Scientist: The target is the coat protein from Paenibacillus: MSMKRNSSRVFTSSRKLQFSRATTSSGKTKGTPVKSSRKFQKCCSGRTRKSYSRAVYSTGILRRNPGTNFALVDLVNLGYKNALRMCVQVFDWSSGLPVALKVSPCNTTKCFVPLAPGTSNFVYADVSSVSYKYEVRISRSTANRNVILNVFGLSKEPLTPQTGNNVLQHALVRIK

The starting minibinder is: MKDFVFIRKNKEGKYVFVDRIISDDGEINDYILWVDPSKEKVRRYARDYARDQGVELVKRVNN

Co-folded model of the target and the binder:
């Protein structure tokens, strides 16, 4: 129960230095049938766009190195204009069935991580109680191309990458 | 579930677009995604992000 590590946090990534002239799009309506069809209220109830699709990447199941205490995901948005949300999940597979673990700092099993353009961040799960094997899944919008994802299994003291538990971007498998 | 995005003004008069992630135990984690002196540019940015990421843009967050 190490509570109160950070009770309220603001994560800041000032991108104004590089992108104060980020692209802007004209807000003018054009080519849109704005017949004020007040009825397309129905469309807001379920209309989806392909741009909402999310890709999911997986490390696959990793046999836990006994030295691994944390499964950490380093995230980088190398884009210039668009922020995006990443979502990270970690599953304990030791029973043969997936058991979701809490991910810090979200303290939830589905950890959403917004990334401003040109910024990095990380999240992690304590996997020291995972008996045999675990998996890391990362999801993001399919429209973003300039995102780098690396997964590290870290020991506790010092935080050192452990053999067999590190998965770099090109080794992640897209499963959706 | 209660996650949302919003715009606030900072003490320098610039507009700040924030993504608020709320944990299951109510802990709030705010992420600053864009800062610009132009209200219109930040509002456009926020609408595009909210649409593309499927998150609600809230117009008023008391301060």
């Amino acid at each position: 129960m190490s509570m109160k590590r950070n009770s309220s946090r603001v994560f800041t990534s000032s991108r104004k230095l590089q992108f104060s002239r980020a692209t802007t799009s004209s807000g003018k309506t054009k080519g849109t049938p704005v017949k004020s069809s007040r009825k397309f209220q129905k469309c807001c109830s379920g209309r989806t766009r392909k741009s909402y699709s999310r890709a999911v990447y997986s490390t696959g199941i990793l046999r836990r190195n006994p030295g691994t205490n944390f499964a950490l995901v380093d995230l980088v948005n190398l884009g210039y204009k668009n922020a995006l949300r990443m979502c990270v999940q970690v599953f304990d597979w030791s029973s043969g069935l997936p058991v979701a673990l809490k991910v810090s700092p979200c303290n939830t099993t589905k950890c959403f991580v917004p990334l401003a353009p040109g910024t990095s961040n990380f999240v992690y799960a304590d996997v020291s109680s995972v008996s045999y094997k675990y998996e890391v899944r990362i999801s993001r919008s399919t429209a973003n191309r300039n995102v780098i994802l690396n997964v590290f299994g870290l020991s506790k003291e010092p935080l050192t990458p452990q053999t067999g538990n590190n998965v770099l971007q090109h080794a992640l498998v897209r499963i959706k | 579930m209660k996650d949302f995005v919003f715009i606030r003004k900072n003490k320098e008069g610039k507009y700040v677009f924030v993504d608020r992630i709320i944990s299951d135990d109510g802990e709030i984690n705010d992420y600053i995604l864009w800062v610009d002196p132009s209200k219109e540019k930040v509002r456009r940015y926020a609408r595009d992000y909210a649409r593309d990421q499927g998150v609600e843009l809230v117009k008023r967050v008391n301060n």

Every structure and every effect on binding discussed here comes from computation, not experiment.

What does Asp25→Glu/Asp52→Glu do to the binder? Its loop residue Asp25 hydrogen-bonds to target Asn107, and its helix residue Asp52 grazes target Tyr52.

Colleague: The score is about level, so the starting design remains the baseline. In a shifted pose, Glu25 forms a salt bridge with target Lys102, while Glu52 rests on target Tyr52 and pairs with Arg145. The longer acids reach new partners without a net predicted gain.

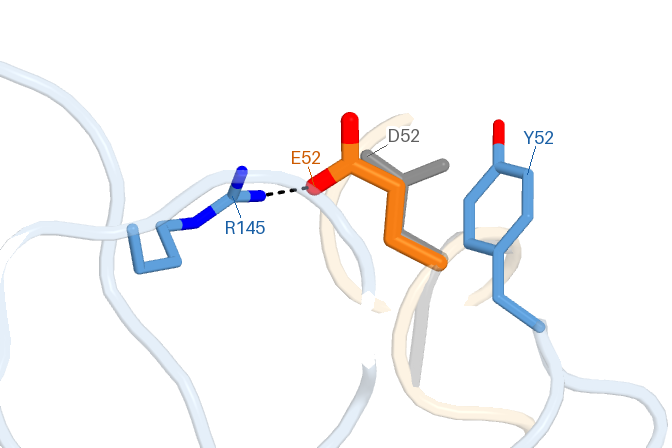
Asp52→Glu beside target Tyr52 and Arg145, with the old side chain gray, the new one orange and target residues blue. Only one of the repeated predictions is pictured each time, with dashes for its possible hydrogen bonds; the text counts only contacts that most of the models share.

Scientist: How about Leu33→Ala/Tyr49→Arg? Leu33, in the third strand, lies against target Ala83, Pro114 and Ala116, and the helix's Tyr49 against target Ala83 and Leu84.

Colleague: That mutant is far inferior by the score and has no reliable pose. Shrinking one side chain and charging the other probably disrupts a shared nonpolar patch, though their effects can't be separated.

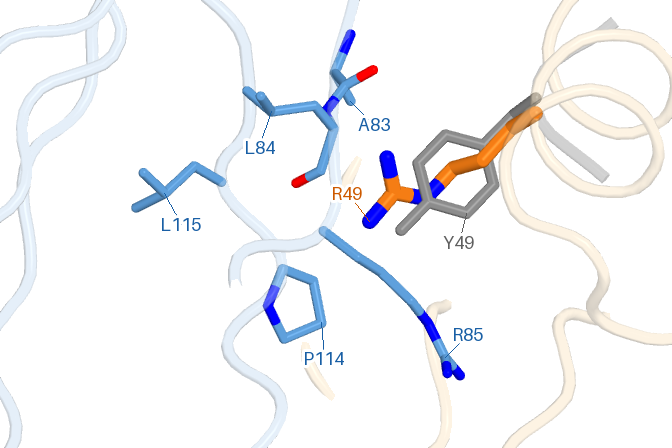
Tyr49→Arg near target Ala83, Leu84, Arg85 and Pro114.

Scientist: And Arg8→Tyr, in the binder's first strand? Arg8 has no consistent contact with the target.

Colleague: The score hardly changes. Tyr8 finds no steady partner either, although the pose shifts and binder Trp34 leaves target Pro117. Position 8 seems to lie outside the interface.

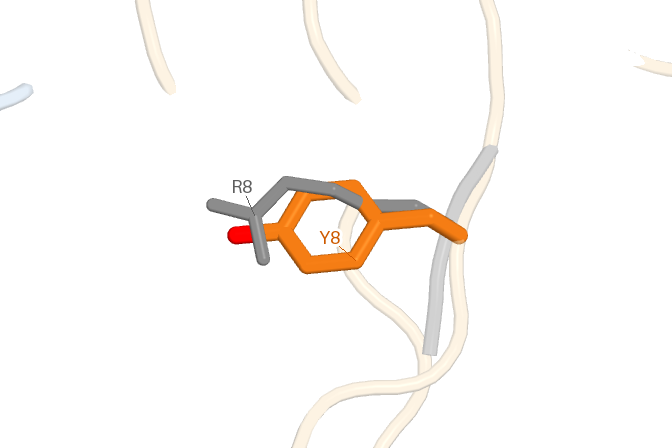
Arg8→Tyr, with no target residue close enough to show.

Scientist: Binder Tyr31, in the third strand, sits against target Phe11 and Pro114. What happens with Tyr31→Leu?

Colleague: It is greatly inferior by the score, and the binder can't be placed with confidence. Aromatic rings stack well on proline, and leucine may be unable to replace that flat surface.

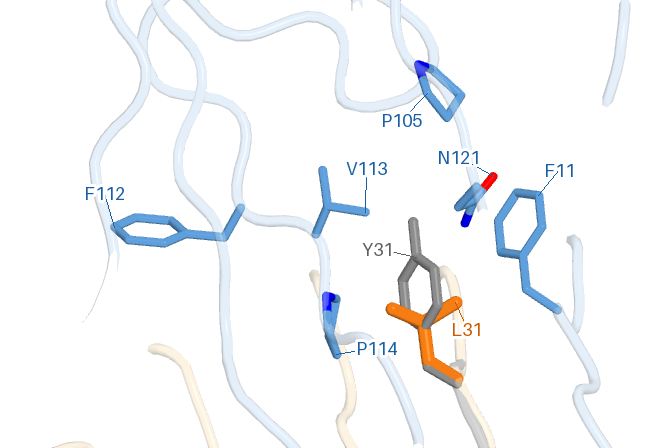
Tyr31→Leu near target Phe11, Phe112 and Pro114.

Scientist: What about Asp30→Asn/Tyr49→His? Asp30 touches target Val10 and shares a backbone hydrogen bond with Phe11, while Tyr49 covers target Ala83 and Leu84.

Colleague: By the score it is much inferior, with no dependable pose. The smaller, more polar histidine may cover that patch poorly, but the lost charge at binder position 30 could also matter.

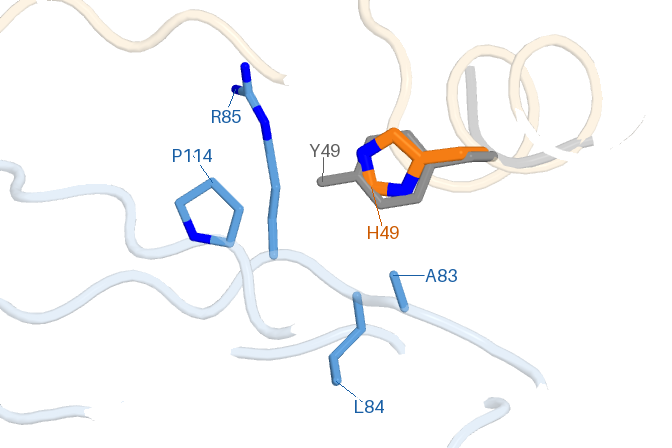
Tyr49→His near target Ala83, Leu84 and Arg85.

Scientist: In the third strand, binder Ile32 contacts target Thr12 and makes a backbone hydrogen bond to Phe11. How does Ile32→Glu fare?

Colleague: It comes out inferior by the score. The binder takes a different pose, in which Glu32 has no lasting target contact. Isoleucine favors strands, so an acid may support this one less well.

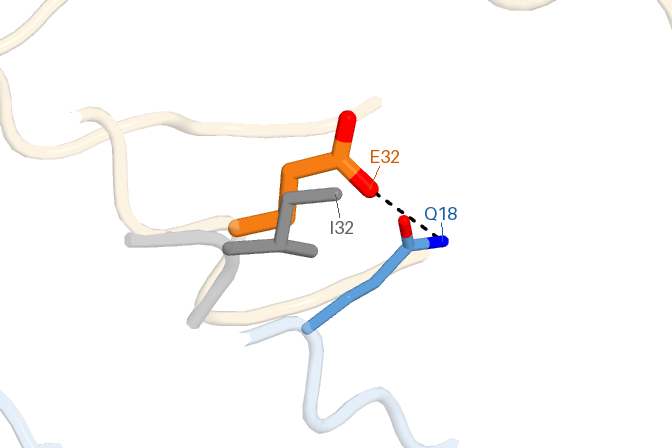
Ile32→Glu near target Gln18.

Scientist: Take Ile28→Gln/Tyr49→Val. Ile28, also in the third strand, only brushes target Ser7 and Ser8, whereas Tyr49 rests on target Ala83 and Leu84.

Colleague: This pair is far inferior by the score, and no trustworthy pose emerges. Valine is short and poorly suited to helices, which could explain it, but Gln28 may contribute.

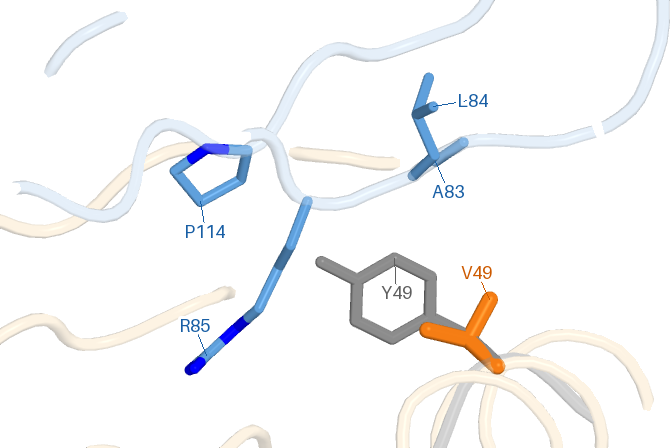
Tyr49→Val near target Ala83, Leu84 and Arg85.

Scientist: What does Ser23→Leu do? That serine, in the binder's second strand, skims target Cys106, Asn107 and Thr108.

Colleague: The mutant is markedly inferior by the score. Leu23 does press against target Cys106 and Thr108, but the pose shifts, separating binder Asp25 from target Asn107 and binder Trp34 from target Pro117. The added bulk probably pushes the binder out of position.

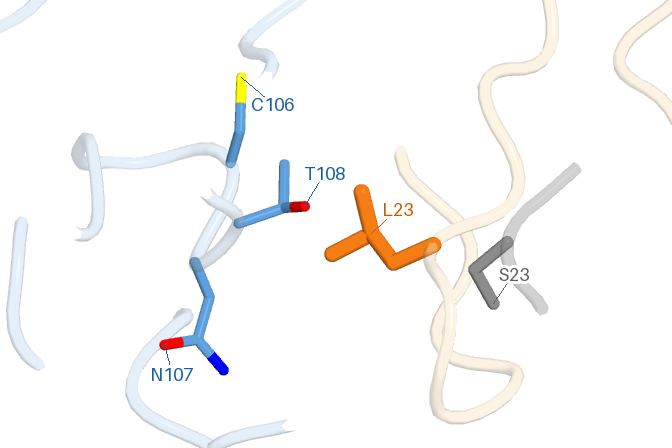
Ser23→Leu beside target Cys106, Asn107 and Thr108.

Scientist: And Tyr49→Glu alone, replacing the ring that lies on target Ala83 and Leu84?

Colleague: It is inferior by a wide margin on the score, and its placement is uncertain. Even with target Arg85 nearby, an acid appears to be no substitute for tyrosine on this nonpolar surface.

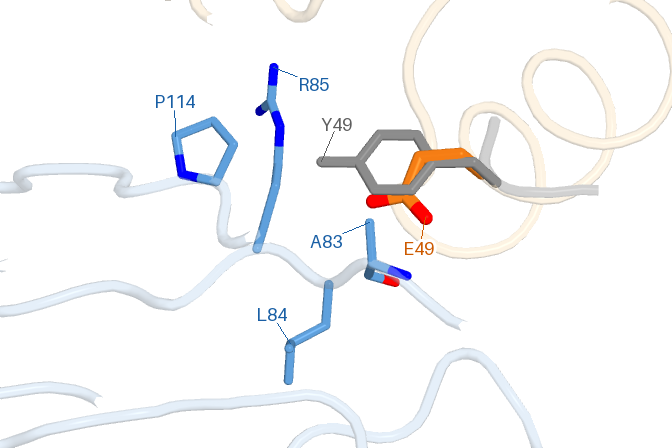
Tyr49→Glu near target Ala83, Leu84 and Arg85.

Scientist: Its neighbor in the helix, Asp48, has no regular target partner. What comes of Asp48→Ser?

Colleague: The two designs are comparable by the score. The pose moves, but Ser48 also stays clear of the target, so this charge seems dispensable.

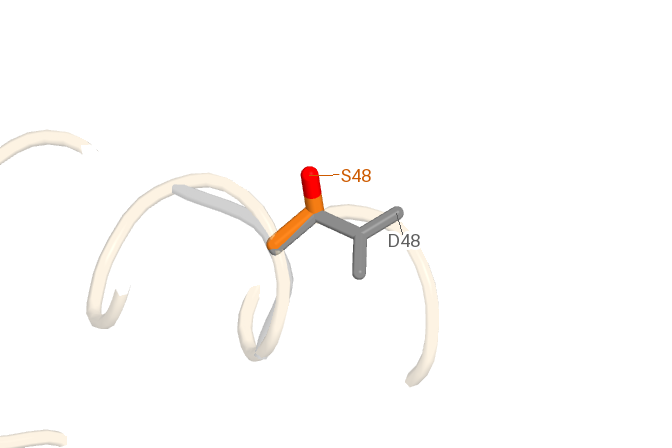
Asp48→Ser, with no target residue within drawing range.

Scientist: How does Asp52→Gln compare, given the aspartate's faint contact with target Tyr52?

Colleague: It roughly ties with the baseline. In a shifted pose, Gln52 lies against target Tyr52 and Ala143, but that extra contact apparently adds little to predicted binding.

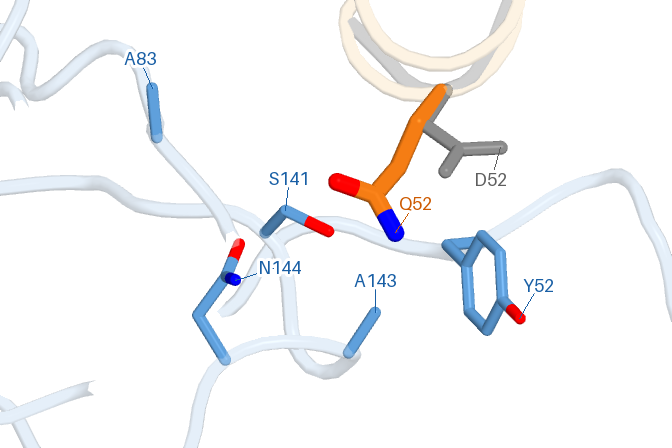
Asp52→Gln near target Tyr52, Ser141 and Ala143.

Scientist: What about Ile21→Tyr/Asn29→Asp? Ile21, in the second strand, meets target Pro114, and Asn29, in the third, meets target Phe11.

Colleague: By the score, the mutant is far inferior and yields no convincing pose. Tyrosine may be too large beside target Pro114, or the new charge may be unwelcome; the pair doesn't tell us which.

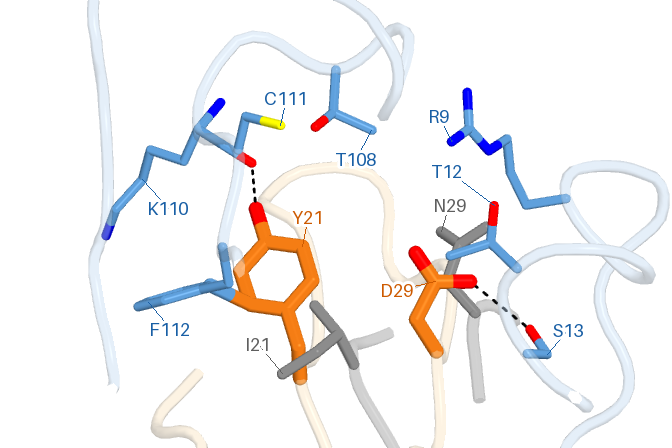
Ile21→Tyr/Asn29→Asp, with target Arg9, Thr12, Thr108 and Phe112.

Scientist: And Asp52→Asn, at that light contact with target Tyr52?

Colleague: The score is essentially unchanged. The pose shifts, and Asn52 just grazes target Tyr52 and Ser141. As with glutamine, removing the charge seems to cost little.

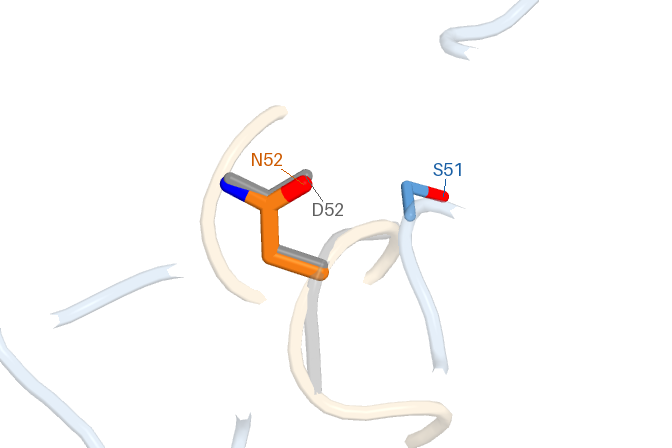
Asp52→Asn near target Ser51.

Scientist: Consider Asp3→Glu/Gln53→Val. Asp3, in a binder loop, forms a salt bridge with target Arg85. The helix's Gln53 touches target Leu84 and hydrogen-bonds to the Arg85 backbone.

Colleague: It scores on a par with the baseline. Glu3 keeps the bridge, and both new side chains lean on target Arg85, while Val53 makes a backbone hydrogen bond to target Arg54. As the pose shifts, binder Met1, Leu33 and Tyr49 gain contact with target Phe112, Leu115 and Arg85, respectively. However, binder Asp19 loses its bridge to Arg85, and binder Tyr45 its hydrogen bonds to the backbone of target Lys81 and Ala83. Gains and losses may cancel.

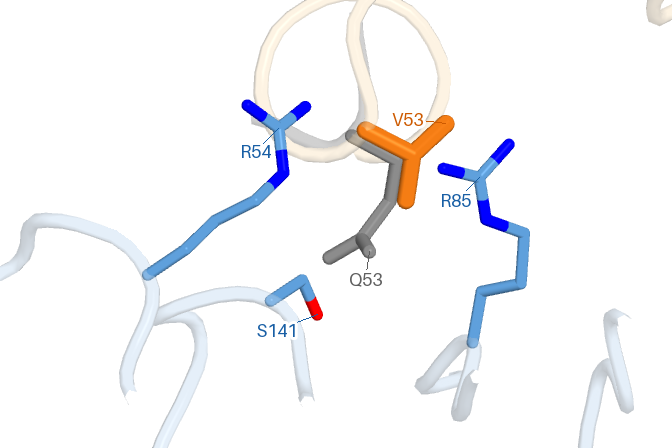
Gln53→Val near target Arg54, Arg85 and Ser141.

Scientist: Tyr49→Phe removes only the hydroxyl from the ring on target Ala83 and Leu84. What is the result?

Colleague: It is substantially inferior by the score. In the shifted pose, Phe49 contacts target Ala83 and Arg85 instead, binder Gln53 also leans on Arg85, and binder Leu33 loses target Ala116. The hydroxyl seems to matter, though the contacts don't show why. Every mutant replacing this tyrosine fares badly.

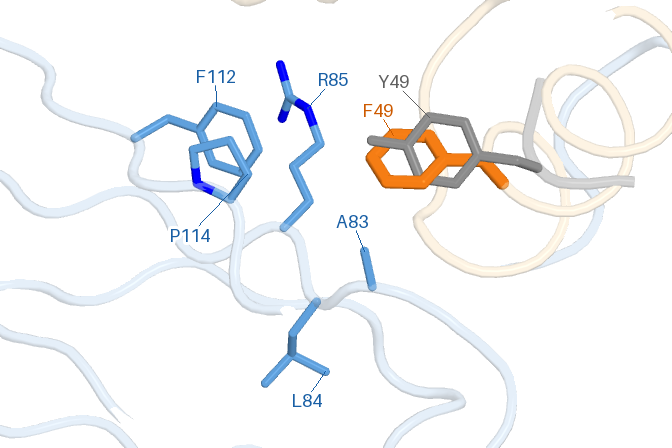
Tyr49→Phe beside target Ala83, Leu84 and Arg85.

Scientist: What does Ile21→Val do to the contact with target Pro114?

Colleague: This mutant is superior by the score and becomes the baseline. Val21 still touches target Pro114, and the pose shifts so that binder Tyr49 and Gln53 both rest against target Arg85. Losing one carbon may let the binder settle more snugly.

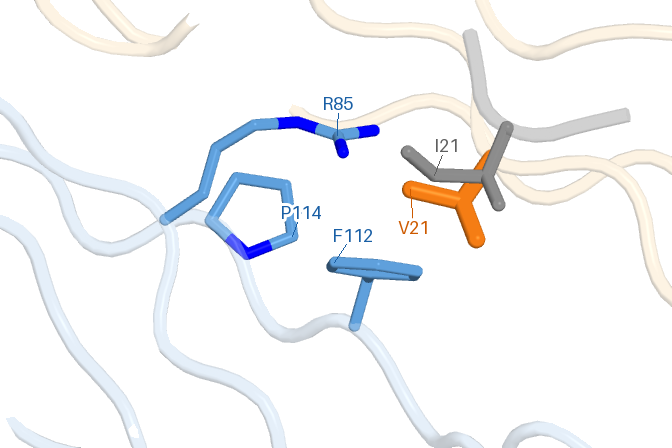
Ile21→Val beside target Arg85, Phe112 and Pro114.

Scientist: With Val21 in place, what about Asp19→Arg? That second-strand aspartate pairs with target Arg85 and touches Pro114.

Colleague: The reversal is far inferior by the score, leaving no credible pose. It puts a bulky positive group near target Arg85, probably turning attraction into repulsion.

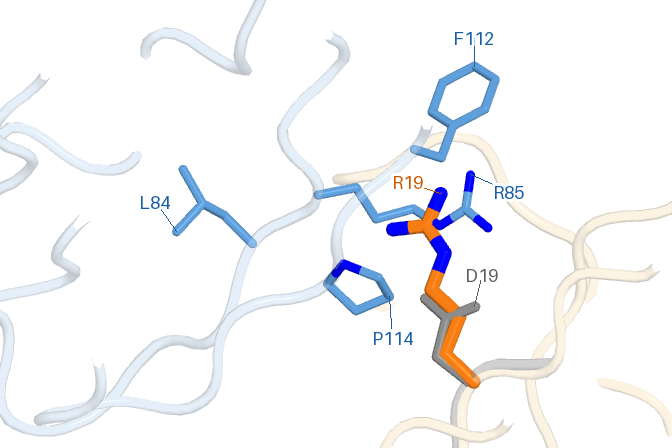
Asp19→Arg near target Arg85, Phe112 and Pro114.

Scientist: And Ile28→Tyr/Asp52→Glu? In this baseline, Ile28 brushes target Ser7 and Arg9, and Asp52 lies against target Tyr52.

Colleague: The pair is superior by the score, so both substitutions join Val21 in the baseline. Tyr28 rests on target Ser26, while Glu52 only skims target Tyr52, Ser141 and Ala143. The pose shifts, and binder Asp24 leaves target Thr108. The ring's new contact may help, and other changes at binder position 52 are neutral, but neither substitution is tested alone.

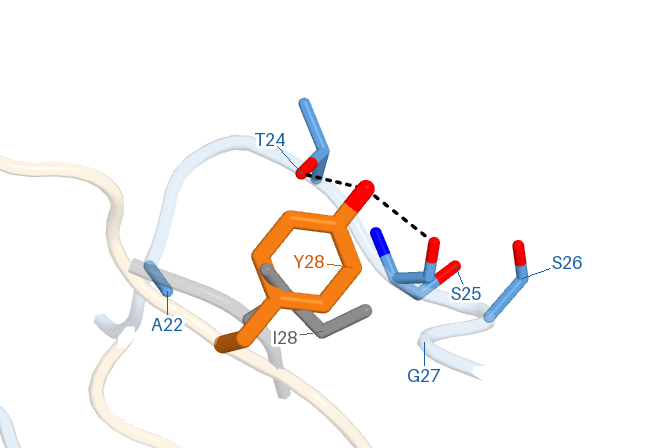
Ile28→Tyr near target Thr24, Ser26 and Gly27.

Scientist: How about Tyr28→Trp/Ile32→Asp? Tyr28 sits on target Ser26, and Ile32 now just grazes target Ala116.

Colleague: The score rates it inferior. The pose is different, with Trp28 lacking a steady partner and Asp32 still only brushing target Ala116. Both mutants with an acid at binder position 32 change pose and lose ground, though here the larger ring could also be responsible.

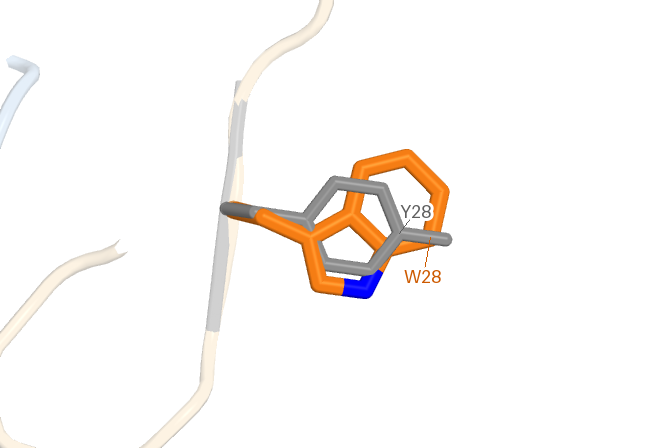
Tyr28→Trp, with no target residue near enough to appear.

Scientist: Which design comes out best overall?

Colleague: The one carrying Ile21→Val/Ile28→Tyr/Asp52→Glu, which is superior to the start by the score and has a confidently predicted interface: MKDFVFIRKNKEGKYVFVDRVISDDGEYNDYILWVDPSKEKVRRYARDYAREQGVELVKRVNN

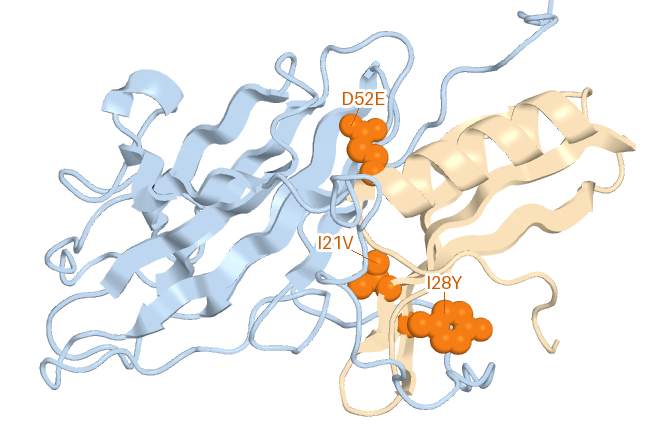
The final complex, with the target pale blue, the binder pale orange and the side chains that differ from the start as orange spheres.

Scientist: So what does this target want from a binder?

Colleague: The predictions favor close coverage of the target patch formed by Ala83, Leu84, Arg85 and Pro114. On the binder, that means tyrosine specifically at 49, the ring of Tyr31, a compact valine at 21 and probably the nonpolar Leu33. Acids at binder positions 3 and 19 pair with target Arg85, which binder Gln53 and Val55 also contact.

Around that patch, binder Tyr45 hydrogen-bonds to the backbone of target Lys81 and Ala83, and binder Trp34 lies on target Lys81 and Pro117. Binder Glu27 pairs with target Arg21, and binder Tyr28 meets target Ser26, though these peripheral contacts aren't tested individually.

Binder positions 8, 48 and 52 tolerate the substitutions tried. The predictions argue against replacing Tyr49, giving up the ring at 31, or placing a positive charge at 19, an acid at 32 or bulk at 23 and possibly 21.